Mutating a nanobody against a bacterial toluene tolerance protein

The target is the bacterial toluene tolerance protein: MISNYHRRMIMKRTLICLTAFGLLLSSGVQAMPGYGHSPAYRGGAATMQQEVGPGMILREGVTKLLKFMRQSDQQNPQKIAAFLETEIAPYFDFDYMADWAAGPMKRYMTEQQKAELGQQVKELLLGTLAKRLGDYNNQDVRFYRPRSSGRNEVKVRVGILQAGGYPANIDFRFYRSESGWKVFDVAANGNSALAYYRQHFSSKMRSQSPNRGYRR

The starting nanobody, numbered sequentially along its chain, is: DVQLVESGGGLVQPGGSLRLSCAYSGSTDGISDMDWYRQAPGKERELVAGIMLYSLSGADSTNYADSVKGRFTISRDSAKNTVYLQMNSLKPEDTAVYYCNANDPDFLNPRDYWGQGTQVTVSS

Computed backbone of the complex, before any changes:
Amino acid sequence: MISNYHRRMIMKRTLICLTAFGLLLSSGVQAMPGYGHSPAYRGGAATMQQEVGPGMILREGVTKLLKFMRQSDQQNPQKIAAFLETEIAPYFDFDYMADWAAGPMKRYMTEQQKAELGQQVKELLLGTLAKRLGDYNNQDVRFYRPRSSGRNEVKVRVGILQAGGYPANIDFRFYRSESGWKVFDVAANGNSALAYYRQHFSSKMRSQSPNRGYRR
Amino acid sequence: DVQLVESGGGLVQPGGSLRLSCAYSGSTDGISDMDWYRQAPGKERELVAGIMLYSLSGADSTNYADSVKGRFTISRDSAKNTVYLQMNSLKPEDTAVYYCNANDPDFLNPRDYWGQGTQVTVSS
Repeated sequence: MISNYHRRMIMKRTLICLTAFGLLLSSGVQAMPGYGHSPAYRGGAATMQQEVGPGMILREGVTKLLKFMRQSDQQNPQKIAAFLETEIAPYFDFDYMADWAAGPMKRYMTEQQKAELGQQVKELLLGTLAKRLGDYNNQDVRFYRPRSSGRNEVKVRVGILQAGGYPANIDFRFYRSESGWKVFDVAANGNSALAYYRQHFSSKMRSQSPNRGYRR
Repeated sequence: DVQLVESGGGLVQPGGSLRLSCAYSGSTDGISDMDWYRQAPGKERELVAGIMLYSLSGADSTNYADSVKGRFTISRDSAKNTVYLQMNSLKPEDTAVYYCNANDPDFLNPRDYWGQGTQVTVSS
């Protein structure tokens, strides 16, 4: 049966880099000491924070994923979609991502068009994640120390341990929003989702530019 | 590889209708974003209509260029691996080569494919 071949072979081989949330915390040797210390201004790093930081937020999200993957029944697509929508989507700011993806064209967009772009970004990103979760194989996960990557921006790396090879690294970029830290980008093996969506949607929006009323 | 074959183009009078078809075959797993573009002589290629399968909800999301809203309808038939563009109330300005584009907008493994195009000519 030729058609049976299509649905399973290709996706299984490409999904591994995101599906591994093996459990383990205890197998990970901590990231190198000497990082994560920032200059203190009024109390420093030793002061209790009122707000949960990006590193702990990411651990919470990954823990939810691992729990779901261990109890997920046959990787049912509807259950995966519902889980991602209710438990994972709130960690992201898809509107913020859509602003970045629109780039210069956002000044020509209506509020409805911006909202639609945000929904499209959400569907693409979580859809990519859903594809990778379908092939999860209990790989071990390693958390690295959060690092500043700009003003109000923090990057947190997760390593997915693979048999016979080096870890696959996934970077989560957080920014400080009014409601706390939110993820606005995911990158694996040097491939940024945000950069890809910006190019992808920018091409489409440019091709729809009005042909009157504007100069080149 | 994915192969795209457009059909249904031709000559039609203003106010007439055509339906374009794009049949896709090959390694189509993950192809979720199907678009129709057009290119008139001396102009840049422009998006006409797009249909994207939302993998989370299973619904289709459609979008249209302002110049064709209300006149053109994009749809898909997954059982036939075909995307359609129903074009009604055609105008001379719709004269162009129409191209089908298929892609998997997966930032970890993006894929993008184009058909050869089909000519649509609207003239009296």

The structures and binding effects described here all come from prediction, not measurement.

Step 1. The binder with M to F at position 52 and Y to S at position 54 is predicted to bind the target more avidly than its parent, the starting design. In CDR2, F52 keeps methionine's contacts with target Q120 and L124 and adds E123, while S54 trades tyrosine's packing for a hydrogen bond to E123. The pose shifts, bringing binder L47 against target S207 and binder N63 against target Q208. Either mutation could be responsible, and both pass into the new parent.

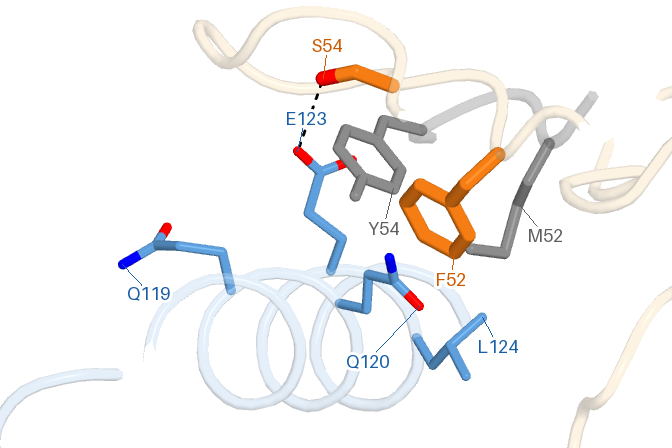
M to F at position 52 and Y to S at position 54, with old side chains gray, new ones orange, and target Q119, Q120, E123 and L124 blue. The close-ups each come from a single predicted structure, whose polar contacts are dashed; some don't hold up in repeat predictions, and the text doesn't count them.

Step 2. The variant with F to L at position 107 shows far weaker predicted binding than the parent. F107, in CDR3, nestles among target L125, T128, V186, S192, A193 and Y196, and with leucine there no reliable complex emerges. Leucine is also hydrophobic, so this site probably needs the size and flat shape of the ring. The parent stays.

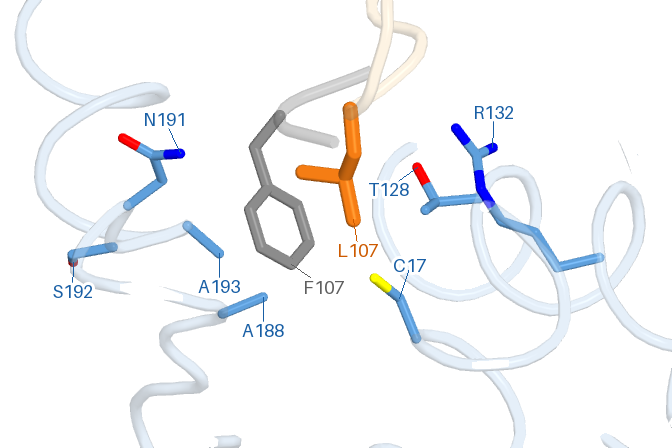
F to L at position 107, overlaid on the parent's pose near target T128, S192 and A193.

Step 3. What D to E at position 104, F to E at position 107 and N to D at position 109 produce is much weaker predicted binding. In the parent, D104 pairs with target K131 and N109 only grazes target R132. The variant cannot be placed with confidence and is dropped. A charge in the largely nonpolar site of F107 is the likeliest cause, although the three mutations are not separated.

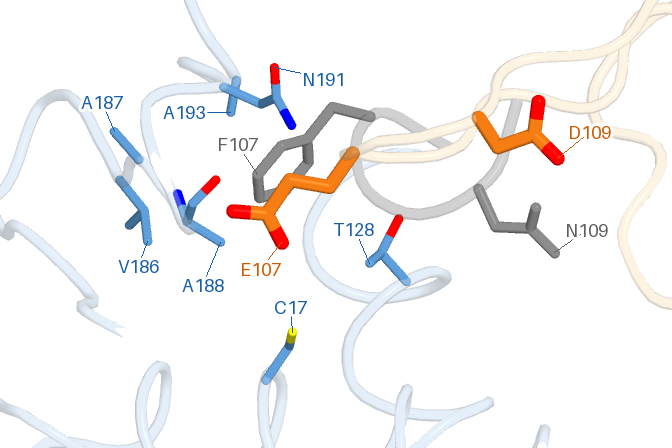
F to E at position 107 and N to D at position 109, overlaid on the parent's pose near target T128, V186 and A193.

Step 4. Under P to D at position 105, binding is predicted to be better. Aspartate retains proline's packing against target L124, Y196 and H200 and adds hydrogen bonds to the last two, whose rings carry polar groups suited to a carboxylate. Binder D66 also gains a hydrogen bond to target S209, and binder N103 meets target H200. These additions plausibly explain the gain, and D105 joins the parent.

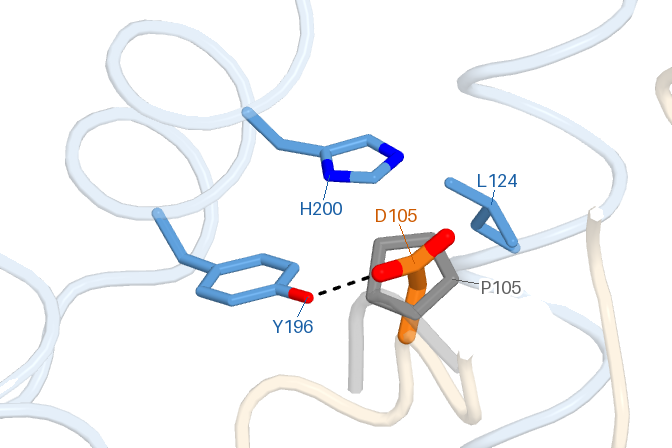
P to D at position 105, beside target L124, Y196 and H200.

Step 5. The binder with S to N at position 32 and L to S at position 56 is expected to bind far less avidly than the parent. N32 sits more fully against target L124 than serine does, but S56 gives up leucine's packing on target E123 and L126. The pose shifts, and framework residues L47, A65 and D66 lose contacts with target Q208 and S209. Removing leucine's bulk may be what unsettles the binder. Neither mutation is kept here.

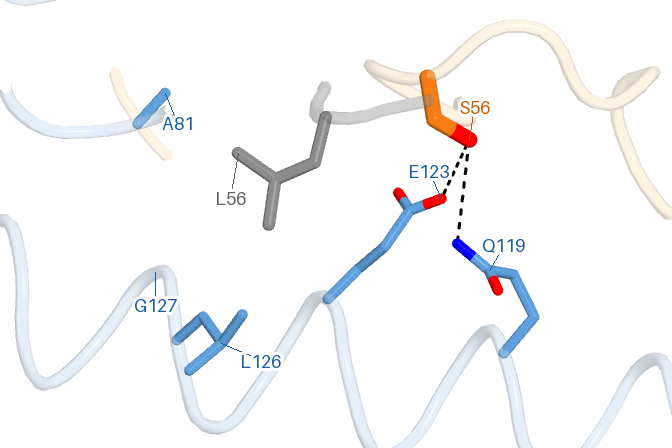
L to S at position 56, beside target Q119, E123 and L126.

Step 6. The variant with D to N at position 33 and F to D at position 52 is predicted to bind much more weakly. The parent's D33 forms a salt bridge with target K204 and a hydrogen bond with H200. Asparagine removes that charge, while aspartate at 52 would put an acid next to target E123. Both could hurt, but there is no dependable pose to inspect, and the parent stands.

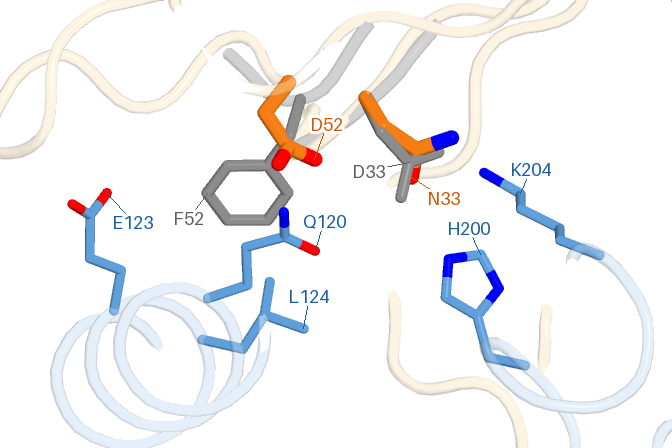
F to D at position 52 and D to N at position 33, overlaid on the parent's pose near target E123, L124, H200 and K204.

Step 7. What F to L at position 52 and F to Y at position 107 produce is far weaker computed binding. This variant also lacks a trustworthy pose and is discarded. Leucine removes the ring lying on target Q120, E123 and L124. Tyrosine adds only a hydroxyl, but the snug site around target V186, A193 and Y196 may have no room for it. This step alone cannot assign the blame.

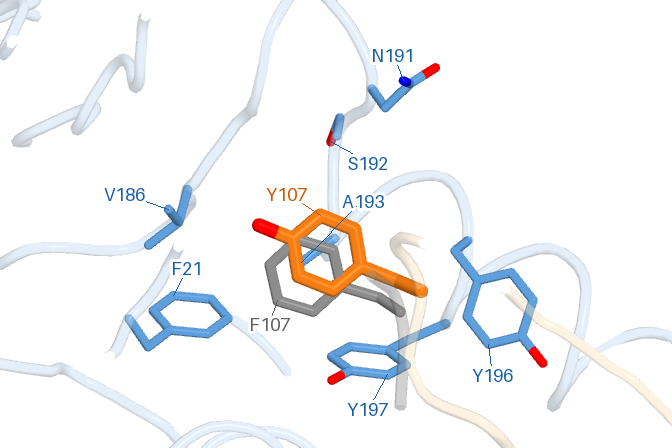
F to Y at position 107, among target V186, S192, A193, Y196 and Y197.

Step 8. Under S to R at position 54, N to Y at position 109 and D to N at position 112, modelled binding is worse. Y109 gains packing on target C17 and R132 and a hydrogen bond to the C17 backbone. However, R54 loses the hydrogen bond to target E123 and lands near the like charge of target K131, while N112 loses a salt bridge with target R8. The costs apparently outweigh the gains, so the parent remains.

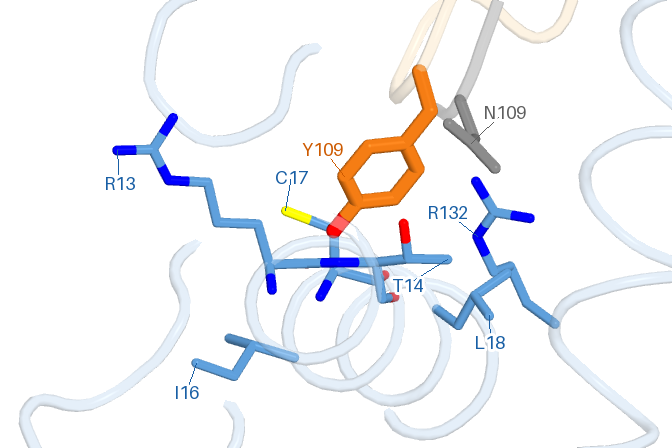
N to Y at position 109, beside target T14, C17, L18 and R132.

Step 9. The binder with F to W at position 52 and D to L at position 112 is expected to bind less avidly than the parent. W52 still packs against target Q120 and L124 and now hydrogen-bonds to E123, but the pose moves, breaking the backbone bonds from binder S55 to target E123 and from binder D66 to target Q208. L112 cannot pair with target R8. The larger ring may be displacing the binder, and the pair is left behind.

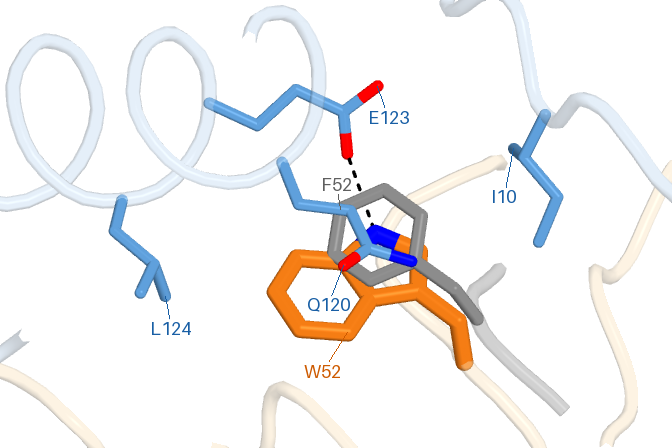
F to W at position 52, beside target Q120, E123 and L124.

Step 10. The variant with F to L at position 52 and S to R at position 55 is predicted to bind on a par with the parent. L52 covers the same three target residues as phenylalanine. R55 keeps its backbone hydrogen bond to target E123, which needs no particular side chain, and reaches target G127. New contacts with target E85 accompany losses at Q208 and H200. The parent is retained, but the tolerance of L52 points to Y107 as the main problem in step 7.

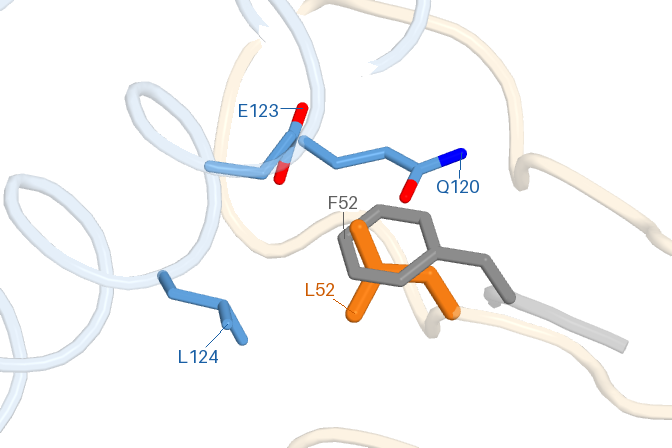
F to L at position 52, beside target Q120, E123 and L124.

Step 11. What S to T at position 57 produces is much weaker computed binding. Both side chains merely brush target Q119 and E123, so the local contacts do not explain a loss this large. The pose does shift, costing the framework contacts with target K204 and Q208. Perhaps branched threonine alters the shape of CDR2. Serine stays.

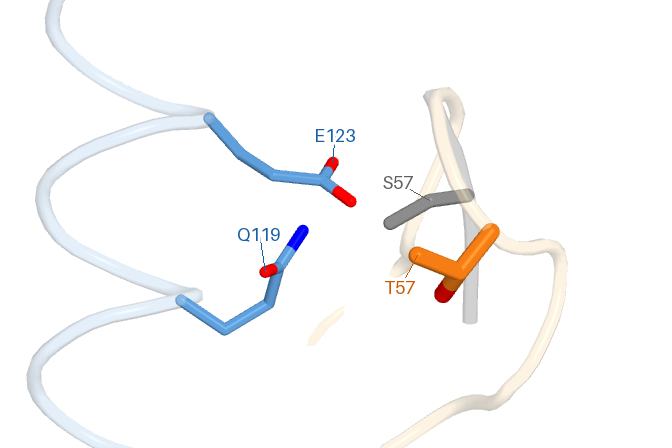
S to T at position 57, beside target Q119 and E123.

Step 12. Under S to R at position 54, D to L at position 105 and D to S at position 112, predicted binding is essentially unaffected. This time R54 finds a salt bridge with target E116. L105 preserves packing on target L124, Y196 and H200 without aspartate's hydrogen bonds, and S112 gives up the pairing with target R8. Gains and losses may cancel, but neither replaced aspartate appears indispensable. The parent is unchanged.

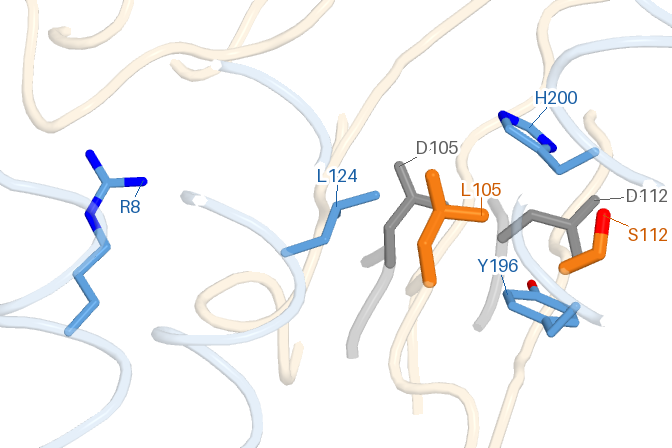
D to L at position 105 and D to S at position 112, with target R8, L124, Y196 and H200.

Step 13. The binder with S to N at position 32, D to E at position 35 and D to L at position 105 is expected to bind more avidly than the parent. N32 turns a glancing contact with target L124 into packing, and E35 holds the salt bridge to target K204 with a longer side chain. L105 again packs without hydrogen bonds, while binder D33 and N103 lose contacts with target H200. Fuller coverage of L124 or a better reach to K204 could explain the gain, but no mutation is isolated. All three enter the parent.

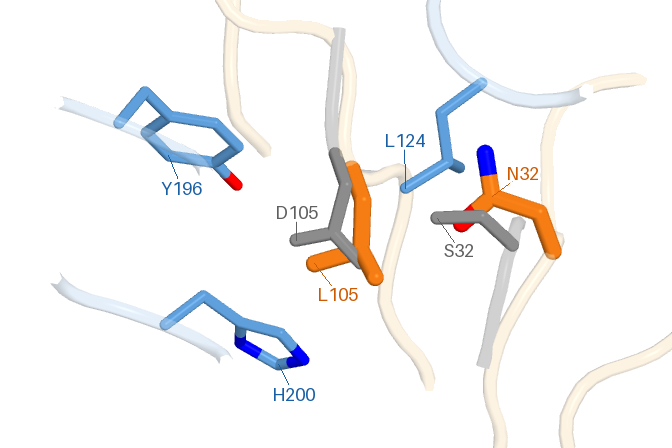
D to L at position 105 and S to N at position 32, beside target L124, Y196 and H200.

Step 14. The variant with D to S at position 33, F to Y at position 52 and G to D at position 58 shows far weaker modelled binding than the parent. S33 loses the salt bridge to target K204, Y52 keeps only target Q120 of its three partners, and position 58 makes no lasting contact before or after. The pose shifts and sheds hydrogen bonds to target E123 and Q208. As in step 6, losing the charge at 33 while making 52 more polar seems costly. The parent stays.

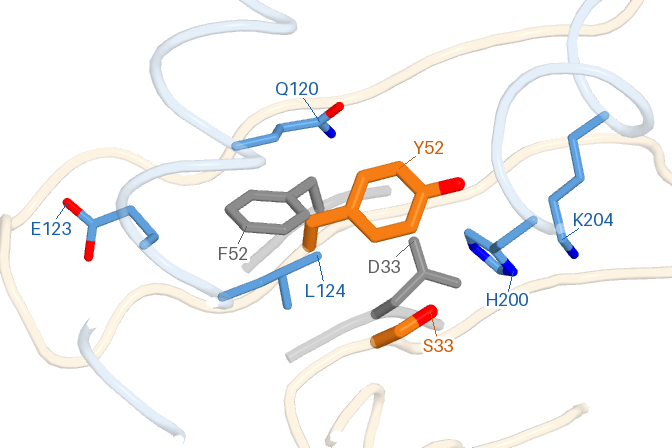
F to Y at position 52 and D to S at position 33, with target Q120, E123, L124 and K204.

Step 15. What L to R at position 56, F to Q at position 107 and L to E at position 108 produce is much weaker predicted binding. The binder adopts a different pose, with Q107 beside target R59, R142 and F143. R56 no longer rests on target E123, and E108 loses leucine's hold on target T128 and R132. Replacing three hydrophobic side chains probably removes what anchors the parent's pose, and the variant is set aside.

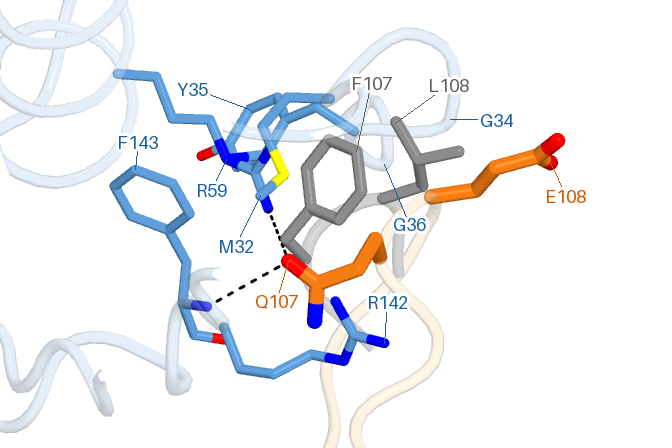
F to Q at position 107 and L to E at position 108, with the parent overlaid on the new pose near target R59, R142 and F143.

Step 16. Under F to Q at position 52, L to S at position 105 and D to W at position 106, binding is expected to be far worse. No convincing complex is found, so any explanation rests on the parent. There, D106 hydrogen-bonds to target T128 and forms salt bridges with K131 and R132, pairings that tryptophan cannot make. The other two mutations would thin the nonpolar cover over target L124. None is adopted.

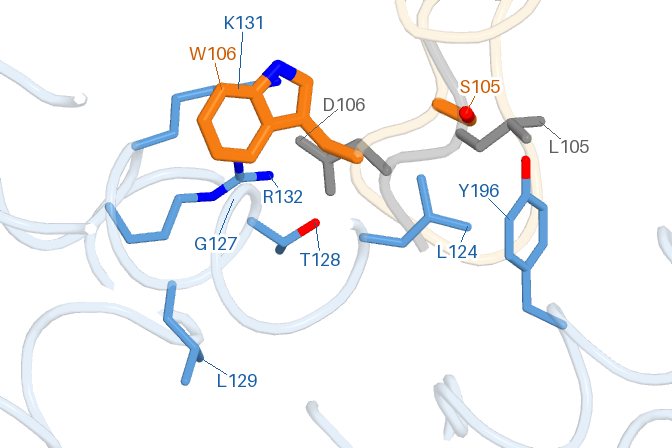
D to W at position 106 and L to S at position 105, overlaid on the parent's pose near target L124, T128, K131 and R132.

The best design is the parent established in step 13, which is predicted to bind far better than the starting nanobody, through a confidently modelled interface. It carries N32, E35, F52, S54 and L105: DVQLVESGGGLVQPGGSLRLSCAYSGSTDGINDMEWYRQAPGKERELVAGIFLSSLSGADSTNYADSVKGRFTISRDSAKNTVYLQMNSLKPEDTAVYYCNANDLDFLNPRDYWGQGTQVTVSS

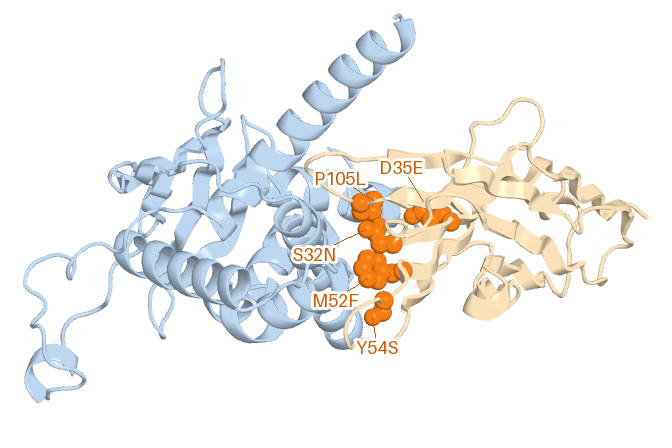
The final complex, with the target pale blue, the binder pale orange, and side chains that differ from the start as orange spheres.

Against this target, the predictions favor phenylalanine at binder position 107, seated among target L125, T128, V186, A193 and Y196. Every variant replacing it fares far worse, including leucine alone. They also favor acids facing the target's basic residues: binder 33 and 35 at K204, and binder 104 and 106 at the patch formed by K131 and R132. Binder 105 should cover target L124, Y196 and H200, as either aspartate or leucine can, with binder N32 also resting on L124.

In CDR2, the favored arrangement has a medium-sized hydrophobic residue at 52, leucine at 56, and hydrogen bonds from S54 and the backbone of 55 to target E123. Framework L47, N63, A65 and D66 extend the interface over target K204, Q208 and S209. The predictions argue against threonine at binder 57 and, with less certainty because the mutations come in groups, against polar or oversized residues at 52, polar replacements at 56 and 108, and loss of the acids at 33 and 106.